Changing a minibinder step by step against an Hsp90 activator homologue

The target is the Activator of Hsp90 ATPase homologue 1/2-like C-terminal domain-containing protein from Bacteroidota.

Target sequence: MKTHDFTCSITADVTAEEAVSAIGQVDQWWAKTFEGSAQNLNDVFTVRFGTTYVTFRVSEMVPGTRVVWDVTDSHLPWQKNITEWTGTKVIYDILSVDGKTTINFTHEGLRPGVECYKQCEAGWTEHLTESLQKLLNEGVGEPA

Starting binder sequence: GKEAAIAEIRRLYERPPMWMRIEGEYLLRKIAEARASRDPRAELRRIREEYERALRSDDPRGQRLIAALRALE

The two are predicted to dock like this:
């Protein structure tokens, strides 16, 4: 039967606009080594963790509502399928209710059976629920 | 010595966010392979040069890593 793409949700006492802004501050919550920009539609950026890197293009940017990053290149040299993220998408769906904003994160194409799933699931969960959450709550994240 | 340099590299990756833990395990595996190769000095130099290109020059952890890699050469 079908498996599900990785999902994770976080909620913070911020506006939807502040949430979109924080998502785009990639070097403040995800990766200290960050090249390019993630603020506007069609922006291109690369994150690095040692010799690992992933390049994205912002393919959707709907203010206060939705951000999508297409993975245009990836290099995961610690596994057999080095380009495994290429062609997948990272999706942030944003809902604001009663002064609280929920970010519903999906990595489309990342599901059980993908080579990196256990490591990538753990990495996303850690950075979303700890680092991005902290950036939203306190203004300071803990990027890798 | 060389064992001290390996220990330093292991310490630098001991408590990283998950993404960096994966990278640390990979680096230690590459180091072991390089040390067992026909030309360990050349292989270790190639690893160091790769990380020098990948790391920010103003990152103190990166600087410690490069120093430890040089000590292995």
């Amino acid at each position: 039967m079908k498996t599900h793409d990785f999902t994770c949700s976080i909620t913070a006492d911020v506006t939807a606009e502040e949430a979109v802004s924080a998502i785009g501050q990639v070097d403040q919550w995800w990766a200290k080594t960050f090249e390019g920009s993630a603020q506007n539609l069609n922006d291109v950026f690369t994150v690095r963790f040692g010799t690992t890197y992933v390049t994205f293009r912002v393919s959707e940017m709907v203010p206060g509502t939705r951000v999508v990053w297409d993975v245009t290149d990836s290099h995961l040299p610690w596994q057999k399928n080095i380009t495994e993220w290429t062609g997948t998408k990272v999706i942030y769906d944003i809902l604001s209710v009663d002064g609280k904003t929920t970010i519903n994160f999906t990595h489309e194409g990342l599901r059980p059976g993908v080579e990196c799933y256990k490591q990538c699931e753990a990495g996303w969960t850690e950075h979303l629920t700890e680092s991005l959450q902290k950036l939203l709550n306190e203004g300071v994240g803990e990027p890798a | 010595g060389k064992e001290a340099a390996i220990a330093e590299i292991r310490r630098l990756y001991e408590r990283p966010p998950m993404w960096m833990r994966i990278e640390g395990e990979y680096l230690l595996r590459k180091i072991a392979e390089a040390r067992a190769s026909r030309d360990p000095r050349a292989e270790l130099r190639r690893i160091r040069e790769e990380y020098e290109r990948a790391l920010r020059s103003d990152d103190p952890r990166g600087q410690r890593l490069i120093a430890a890699l040089r000590a292995l050469e």

Every structure and every change in binding described here comes from a computer prediction, and none has been measured.

Step 1. Does E23S, in the binder's second helix, help or harm binding compared with the starting design, our baseline?

Prediction: It harms binding greatly. Binder E23 lies against target F49, G50 and T51, and hydrogen bonds to the T51 backbone and the T51 and T52 side chains. With serine, the binder cannot be placed reliably on the target. This short, neutral side chain probably cannot replace a carboxylate, which is well suited to accepting hydrogen bonds from backbone NH and threonine hydroxyl groups.

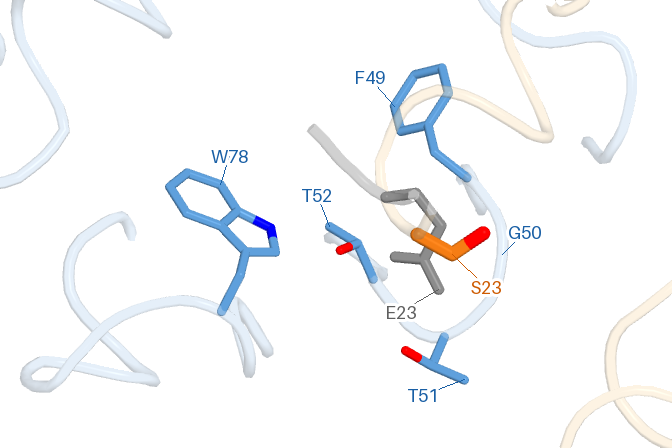
E23S laid onto the baseline pose, with the old side chain in gray, the new one in orange, and target F49, G50, T51, T52 and W78 in blue. These views use one predicted model apiece and draw its polar contacts as dashes; the discussion ignores those that don't recur across predictions.

Step 2. Does E23K give a stronger binder, a weaker binder, or no change?

Prediction: A much weaker binder. No dependable bound arrangement emerges. Lysine is long enough to reach target T51 and T52, but it is positive and donates hydrogen bonds where glutamate accepts them, so reach alone seems insufficient.

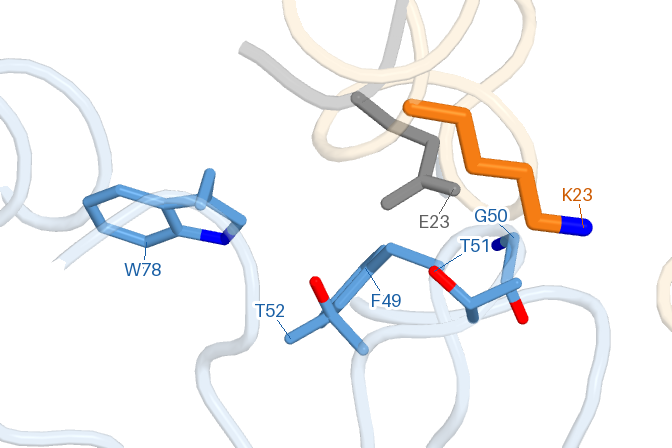
E23K laid onto the baseline pose beside target F49 to T52 and W78.

Step 3. Is binding increased, decreased or unchanged by E23T?

Prediction: Sharply decreased. The binder's position is again uncertain. Like serine, threonine offers a hydroxyl close to the backbone, apparently a poor substitute for the acid that meets target T51 and T52.

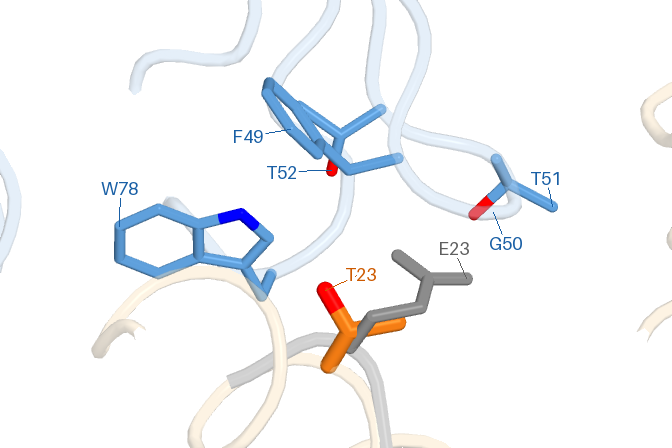
E23T with target F49, G50, T51, T52 and W78.

Step 4. What happens to predicted affinity with M20Q, also in the second helix?

Prediction: It holds about steady, and the baseline stays. Methionine touches target F49 and A144, while the more polar glutamine keeps only A144. Binder W19 also loses its hydrogen bond to the target G123 backbone. Neither lost contact appears essential.

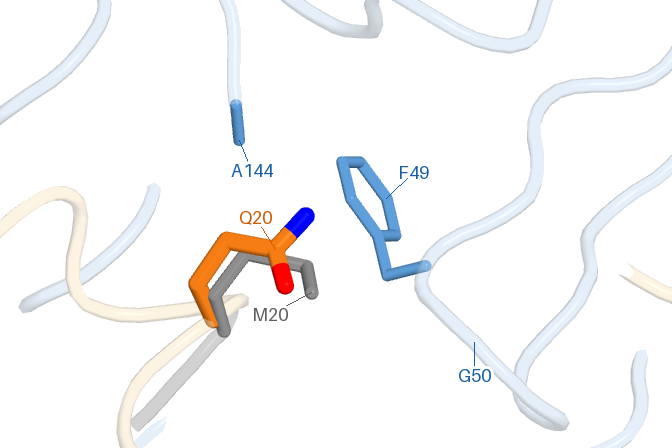
M20Q with target F49, G50 and A144.

Step 5. Do M18Y and E23R, both in the second helix, together help or harm binding?

Prediction: They harm it severely. Binder M18 rests on target A122 and G123, and its backbone hydrogen bonds to target E126, but the variant has no convincing placement. Swapping the acid at 23 for a positive group could be enough, as with lysine. The tyrosine's own effect is unknown.

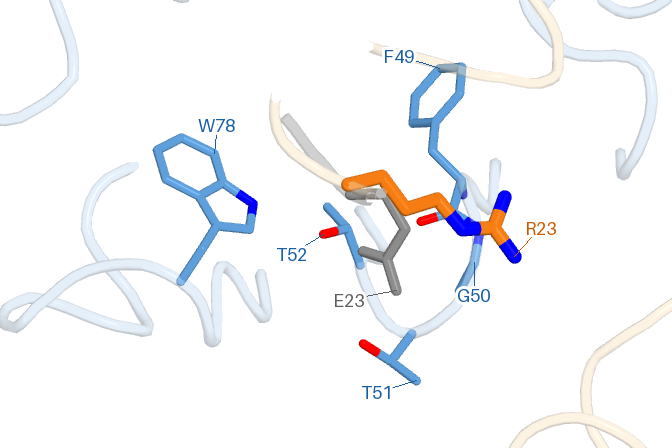
E23R laid onto the baseline pose near target F49 to T52 and W78.

Step 6. Where does R56K, in a binder loop, belong: stronger binder, weaker binder, or no change?

Prediction: Essentially no change, so arginine stays. Binder R56 leans on target T33, whereas lysine keeps the charge but finds no lasting partner. That contact seems to contribute little.

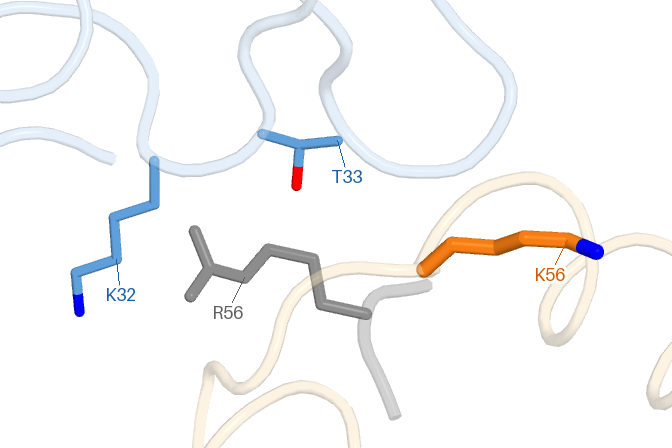
R56K with target K32 and T33.

Step 7. Do M18E and E23Y together leave binding increased, decreased or unchanged?

Prediction: Greatly decreased. The complex is too uncertain for new contacts to be read. A bulky, neutral ring probably suits target T51 and T52 poorly, though the new charge near target A122 and G123 may also contribute.

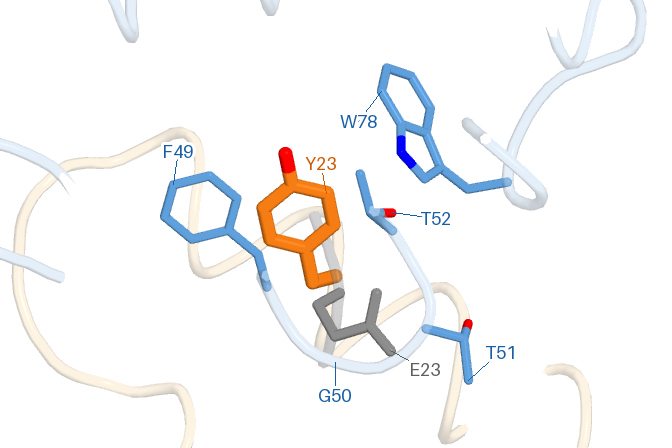
E23Y with target F49, G50, T51, T52 and W78.

Step 8. How does predicted affinity respond to E23D combined with Y51W, in the binder's third helix?

Prediction: It rises, and both changes enter the baseline. The shorter D23 still touches target G50 and hydrogen bonds to the backbone and side chain of target T51, while giving up F49 and T52. Binder W51 sits against target T51, as the tyrosine did, and binder R29 gains a hydrogen bond to the target W78 backbone. Keeping the carboxylate likely explains why aspartate is tolerated, but the gain cannot be assigned to either change alone.

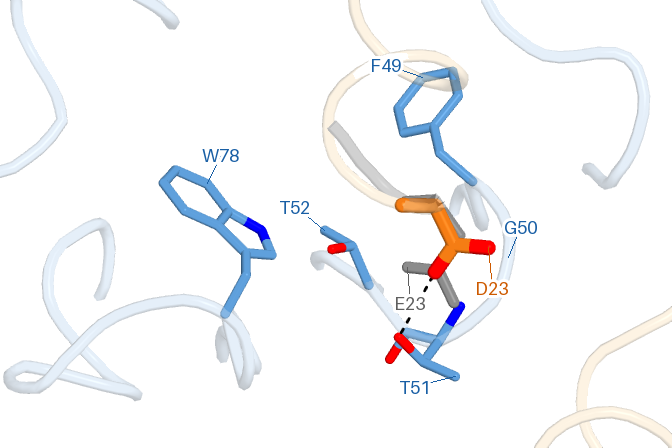
E23D with target F49, G50, T51, T52 and W78.

Step 9. Does E50W, in the third helix, help or harm binding?

Prediction: It harms binding badly. Binder E50 touches target T51, as do binder D23 and W51. With tryptophan, no reliable complex is found, perhaps because another large ring crowds this spot or because the lost charge matters.

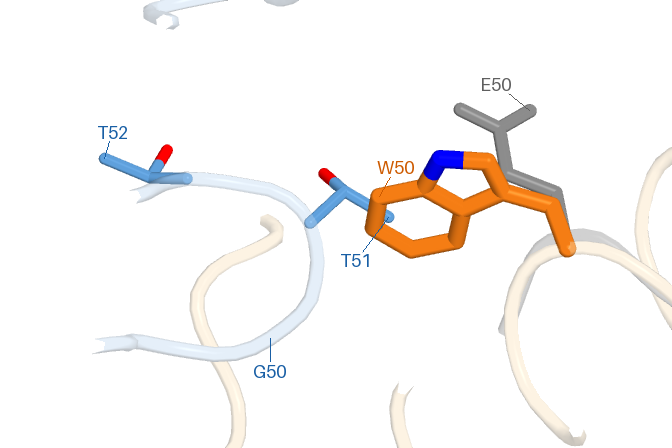
E50W laid onto the baseline pose beside target G50, T51 and T52.

Step 10. Does W19F, in the second helix, make the binder stronger, weaker, or no different?

Prediction: About the same, and tryptophan stays. Binder W19 fills a largely aromatic pocket of target W30, F49, W85, C120, G123, W124 and H127, and phenylalanine reaches all the same residues. Nearby, binder P17 gains contact with target H127 and binder M18 loses target Q119. A smaller aromatic ring appears sufficient.

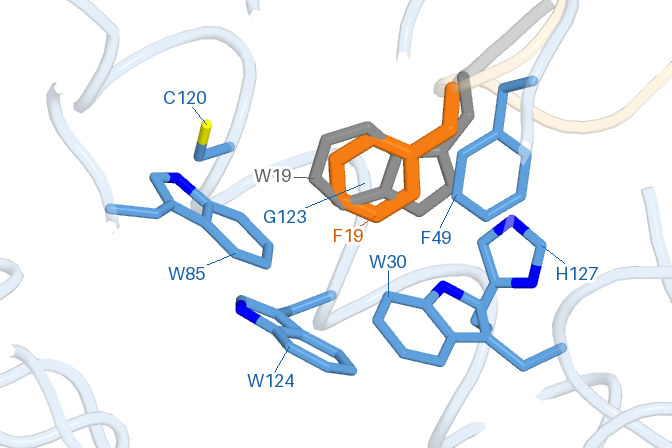
W19F among target W30, F49, W85, C120, G123, W124 and H127.

Step 11. Is binding increased, decreased or unchanged by D23S with E50K?

Prediction: Steeply decreased. The binder loses both acids beside target T51 and has no trustworthy placement. Serine at 23 was already costly in the starting design, so this result says little about lysine at 50.

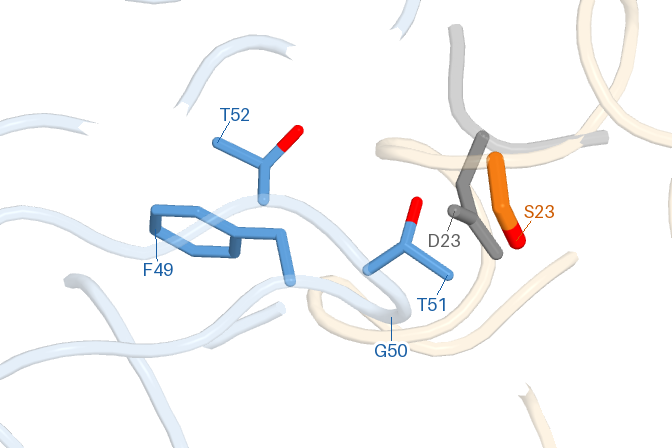
D23S laid onto the baseline pose near target F49, G50, T51 and T52.

Step 12. What does W19Q do to predicted affinity?

Prediction: It falls a long way. Of the whole pocket, glutamine touches only target F49. Binder D23 also loses its hold on target G50 and T51 and bonds to T52 instead, and a new salt bridge from binder R15 to target E142 does not compensate. Together with the phenylalanine result, this suggests that the pocket needs a broad hydrophobic side chain, which may also keep the helix in register.

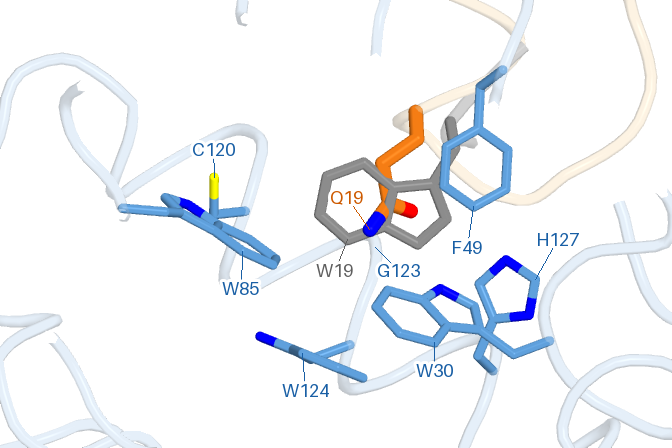
W19Q with target W30, F49, W85, C120, G123, W124 and H127.

Step 13. Does M18V help or harm binding?

Prediction: It helps, and V18 joins the baseline. Valine keeps the contacts with target A122 and G123 and the backbone hydrogen bond to target E126, dropping only Q119. A compact, less flexible side chain may sit more easily against these small residues of the target helix, although no new contact accounts for the gain.

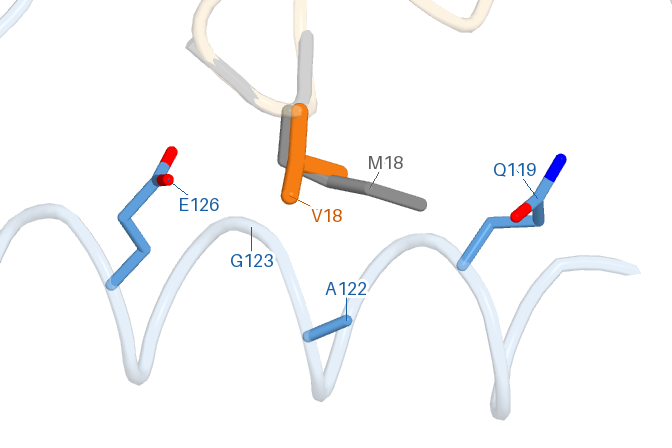
M18V with target Q119, A122, G123 and E126.

Step 14. Does L55G, in the loop after the third helix, give a stronger binder, a weaker binder, or no change?

Prediction: A far weaker binder. Binder L55 has no consistent contact with the target, yet glycine leaves the bound position unresolved. Interface contacts do not explain this. Losing the leucine side chain and freeing the backbone may unsettle the binder's own shape.

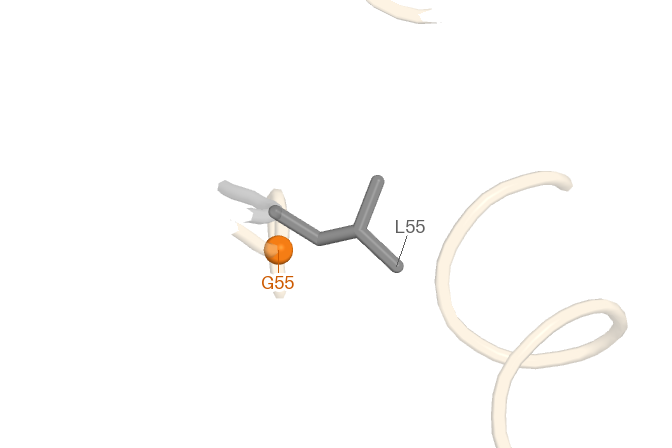
L55G laid onto the baseline pose, with no target residue close enough to draw.

Step 15. Is binding increased, decreased or unchanged by G62L, in the fourth helix?

Prediction: Increased, and L62 is carried forward. Neither residue makes lasting contact with the target, though binder R56 now rests against target K32. The benefit is presumably indirect: leucine favors a helix much more than glycine does and may steady the nearby loop.

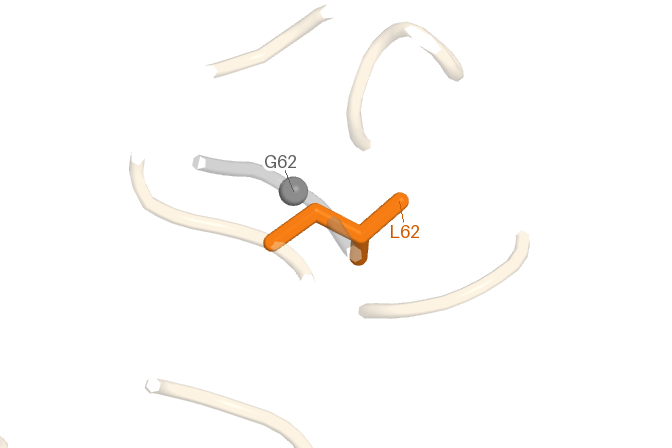
G62L, with no target residue near enough to be shown.

Step 16. How does predicted affinity respond to D23N?

Prediction: It falls sharply. Asparagine gives up target G50 and the hydrogen bonds to T51, instead touching target F49 and bonding to its backbone and to T52. Binder W51 gains contact with target G50, and binder D59 forms a salt bridge with target K32, without making up the loss. Since asparagine is nearly the size of aspartate, this is the clearest sign that the charged carboxylate itself matters.

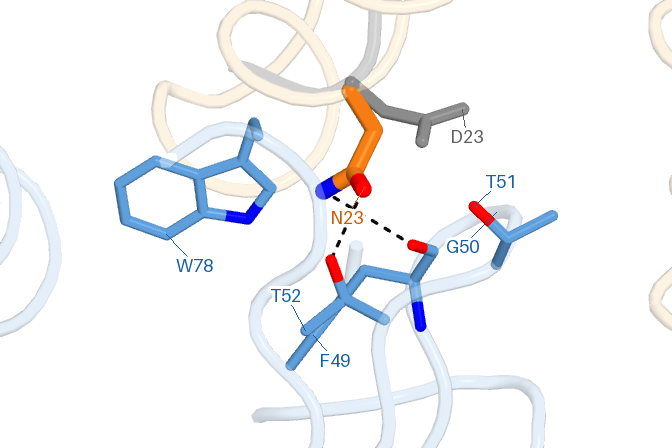
D23N with target F49, G50, T51, T52 and W78.

Step 17. Do V18I and A54D, the latter in the third helix, together help or harm binding?

Prediction: They harm it greatly. Isoleucine keeps all of valine's contacts. Binder A54 lies against target G50 and T51, whereas aspartate leaves them for a salt bridge with target R48. Binder R56 also loses its packing and backbone hydrogen bond with target K32. The contacts point toward position 54 as the likelier cause, but neither change is tested alone.

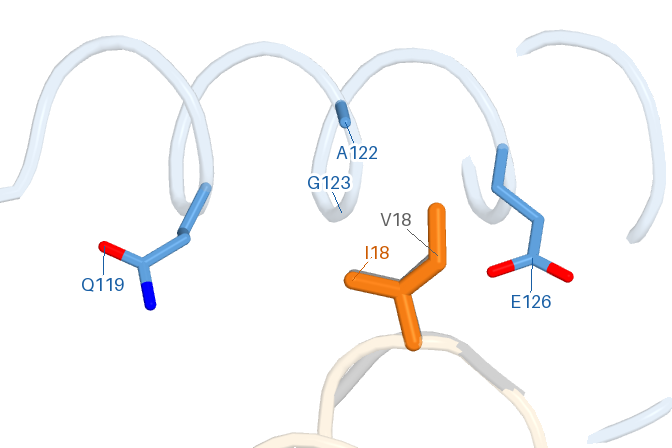
V18I with target Q119, A122, G123 and E126.

Step 18. Where does Y26F, in the second helix, belong: stronger binder, weaker binder, or no change?

Prediction: No real change, and the baseline keeps tyrosine. Either ring lies against target P77 and W78. Proline and tryptophan both pair well with aromatic rings, and the tyrosine hydroxyl seems dispensable.

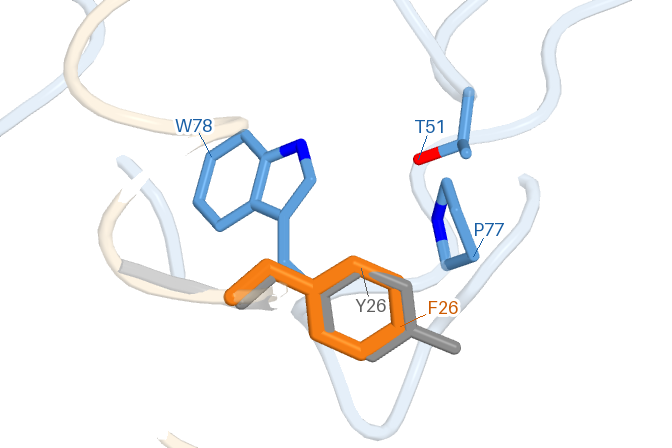
Y26F with target T51, P77 and W78.

Step 19. Do D23E and L55T together leave binding increased, decreased or unchanged?

Prediction: Decreased, so neither is kept. Glutamate spreads over target F49, G50 and T51 and hydrogen bonds to the backbones and side chains of T51 and T52. Binder L55 only grazes target G50, and threonine loses even that. The richer contacts at 23 do not explain the drop. Losing leucine may be responsible, given the glycine result, but the two effects cannot be separated.

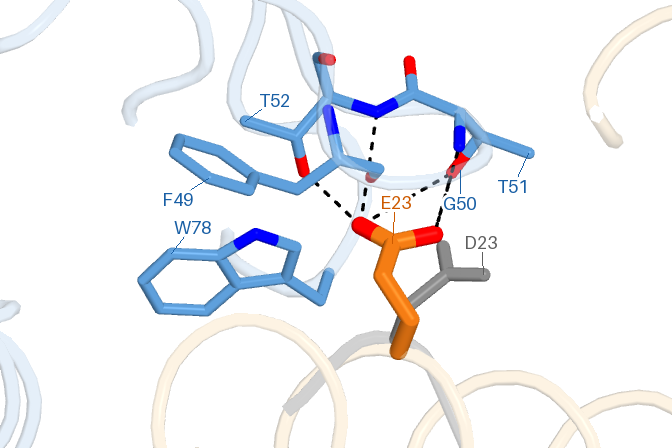
D23E with target F49, G50, T51, T52 and W78.

The best design overall is the baseline from step 15. It carries M18V, E23D, Y51W and G62L, has a confidently modelled interface, and is predicted to bind far better than the starting design.

Final binder sequence: GKEAAIAEIRRLYERPPVWMRIDGEYLLRKIAEARASRDPRAELRRIREEWERALRSDDPRLQRLIAALRALE

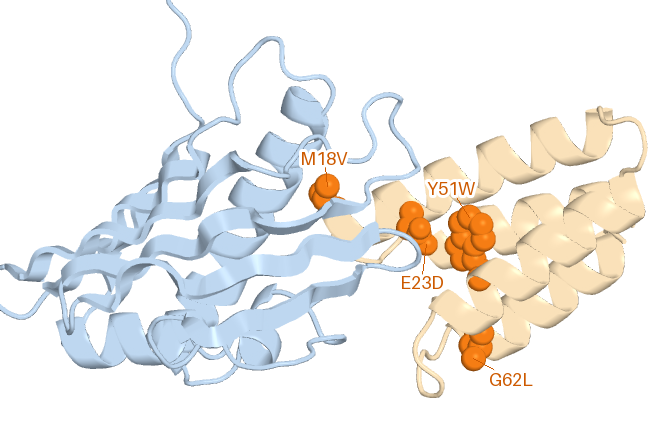
The whole final complex, with the target in pale blue, the binder in pale orange, and the side chains that differ from the start as orange spheres.

The predictions favor a binder anchored by positions 19 and 23 of its second helix. Position 19 needs an aromatic ring, tryptophan or phenylalanine, in the pocket around target F49, W85, W124 and H127. Position 23 needs a carboxylate that hydrogen bonds to target T51, and the favored combination is aspartate there with tryptophan at binder position 51.

Around these anchors, the predictions favor compact valine at 18 against target A122 and G123, and accept either tyrosine or phenylalanine at 26 against target P77 and W78. Binder positions 20 and 56 tolerate glutamine and lysine, respectively. In the final model, binder R21 forms a salt bridge with target E126, while binder E25 and R29 hydrogen bond to target Q119 and the W78 backbone, though these positions are untested. Leucine is favored at binder positions 55 and 62, probably because it supports the binder's own structure.

The predictions argue against neutral or positive residues at 23, even asparagine, and against glutamine at 19, tryptophan at 50 and glycine at 55. Aspartate at 54 is suspect too, although it appears only alongside another change. In these models, a new salt bridge does not rescue a design that has lost contacts with target G50 and T51.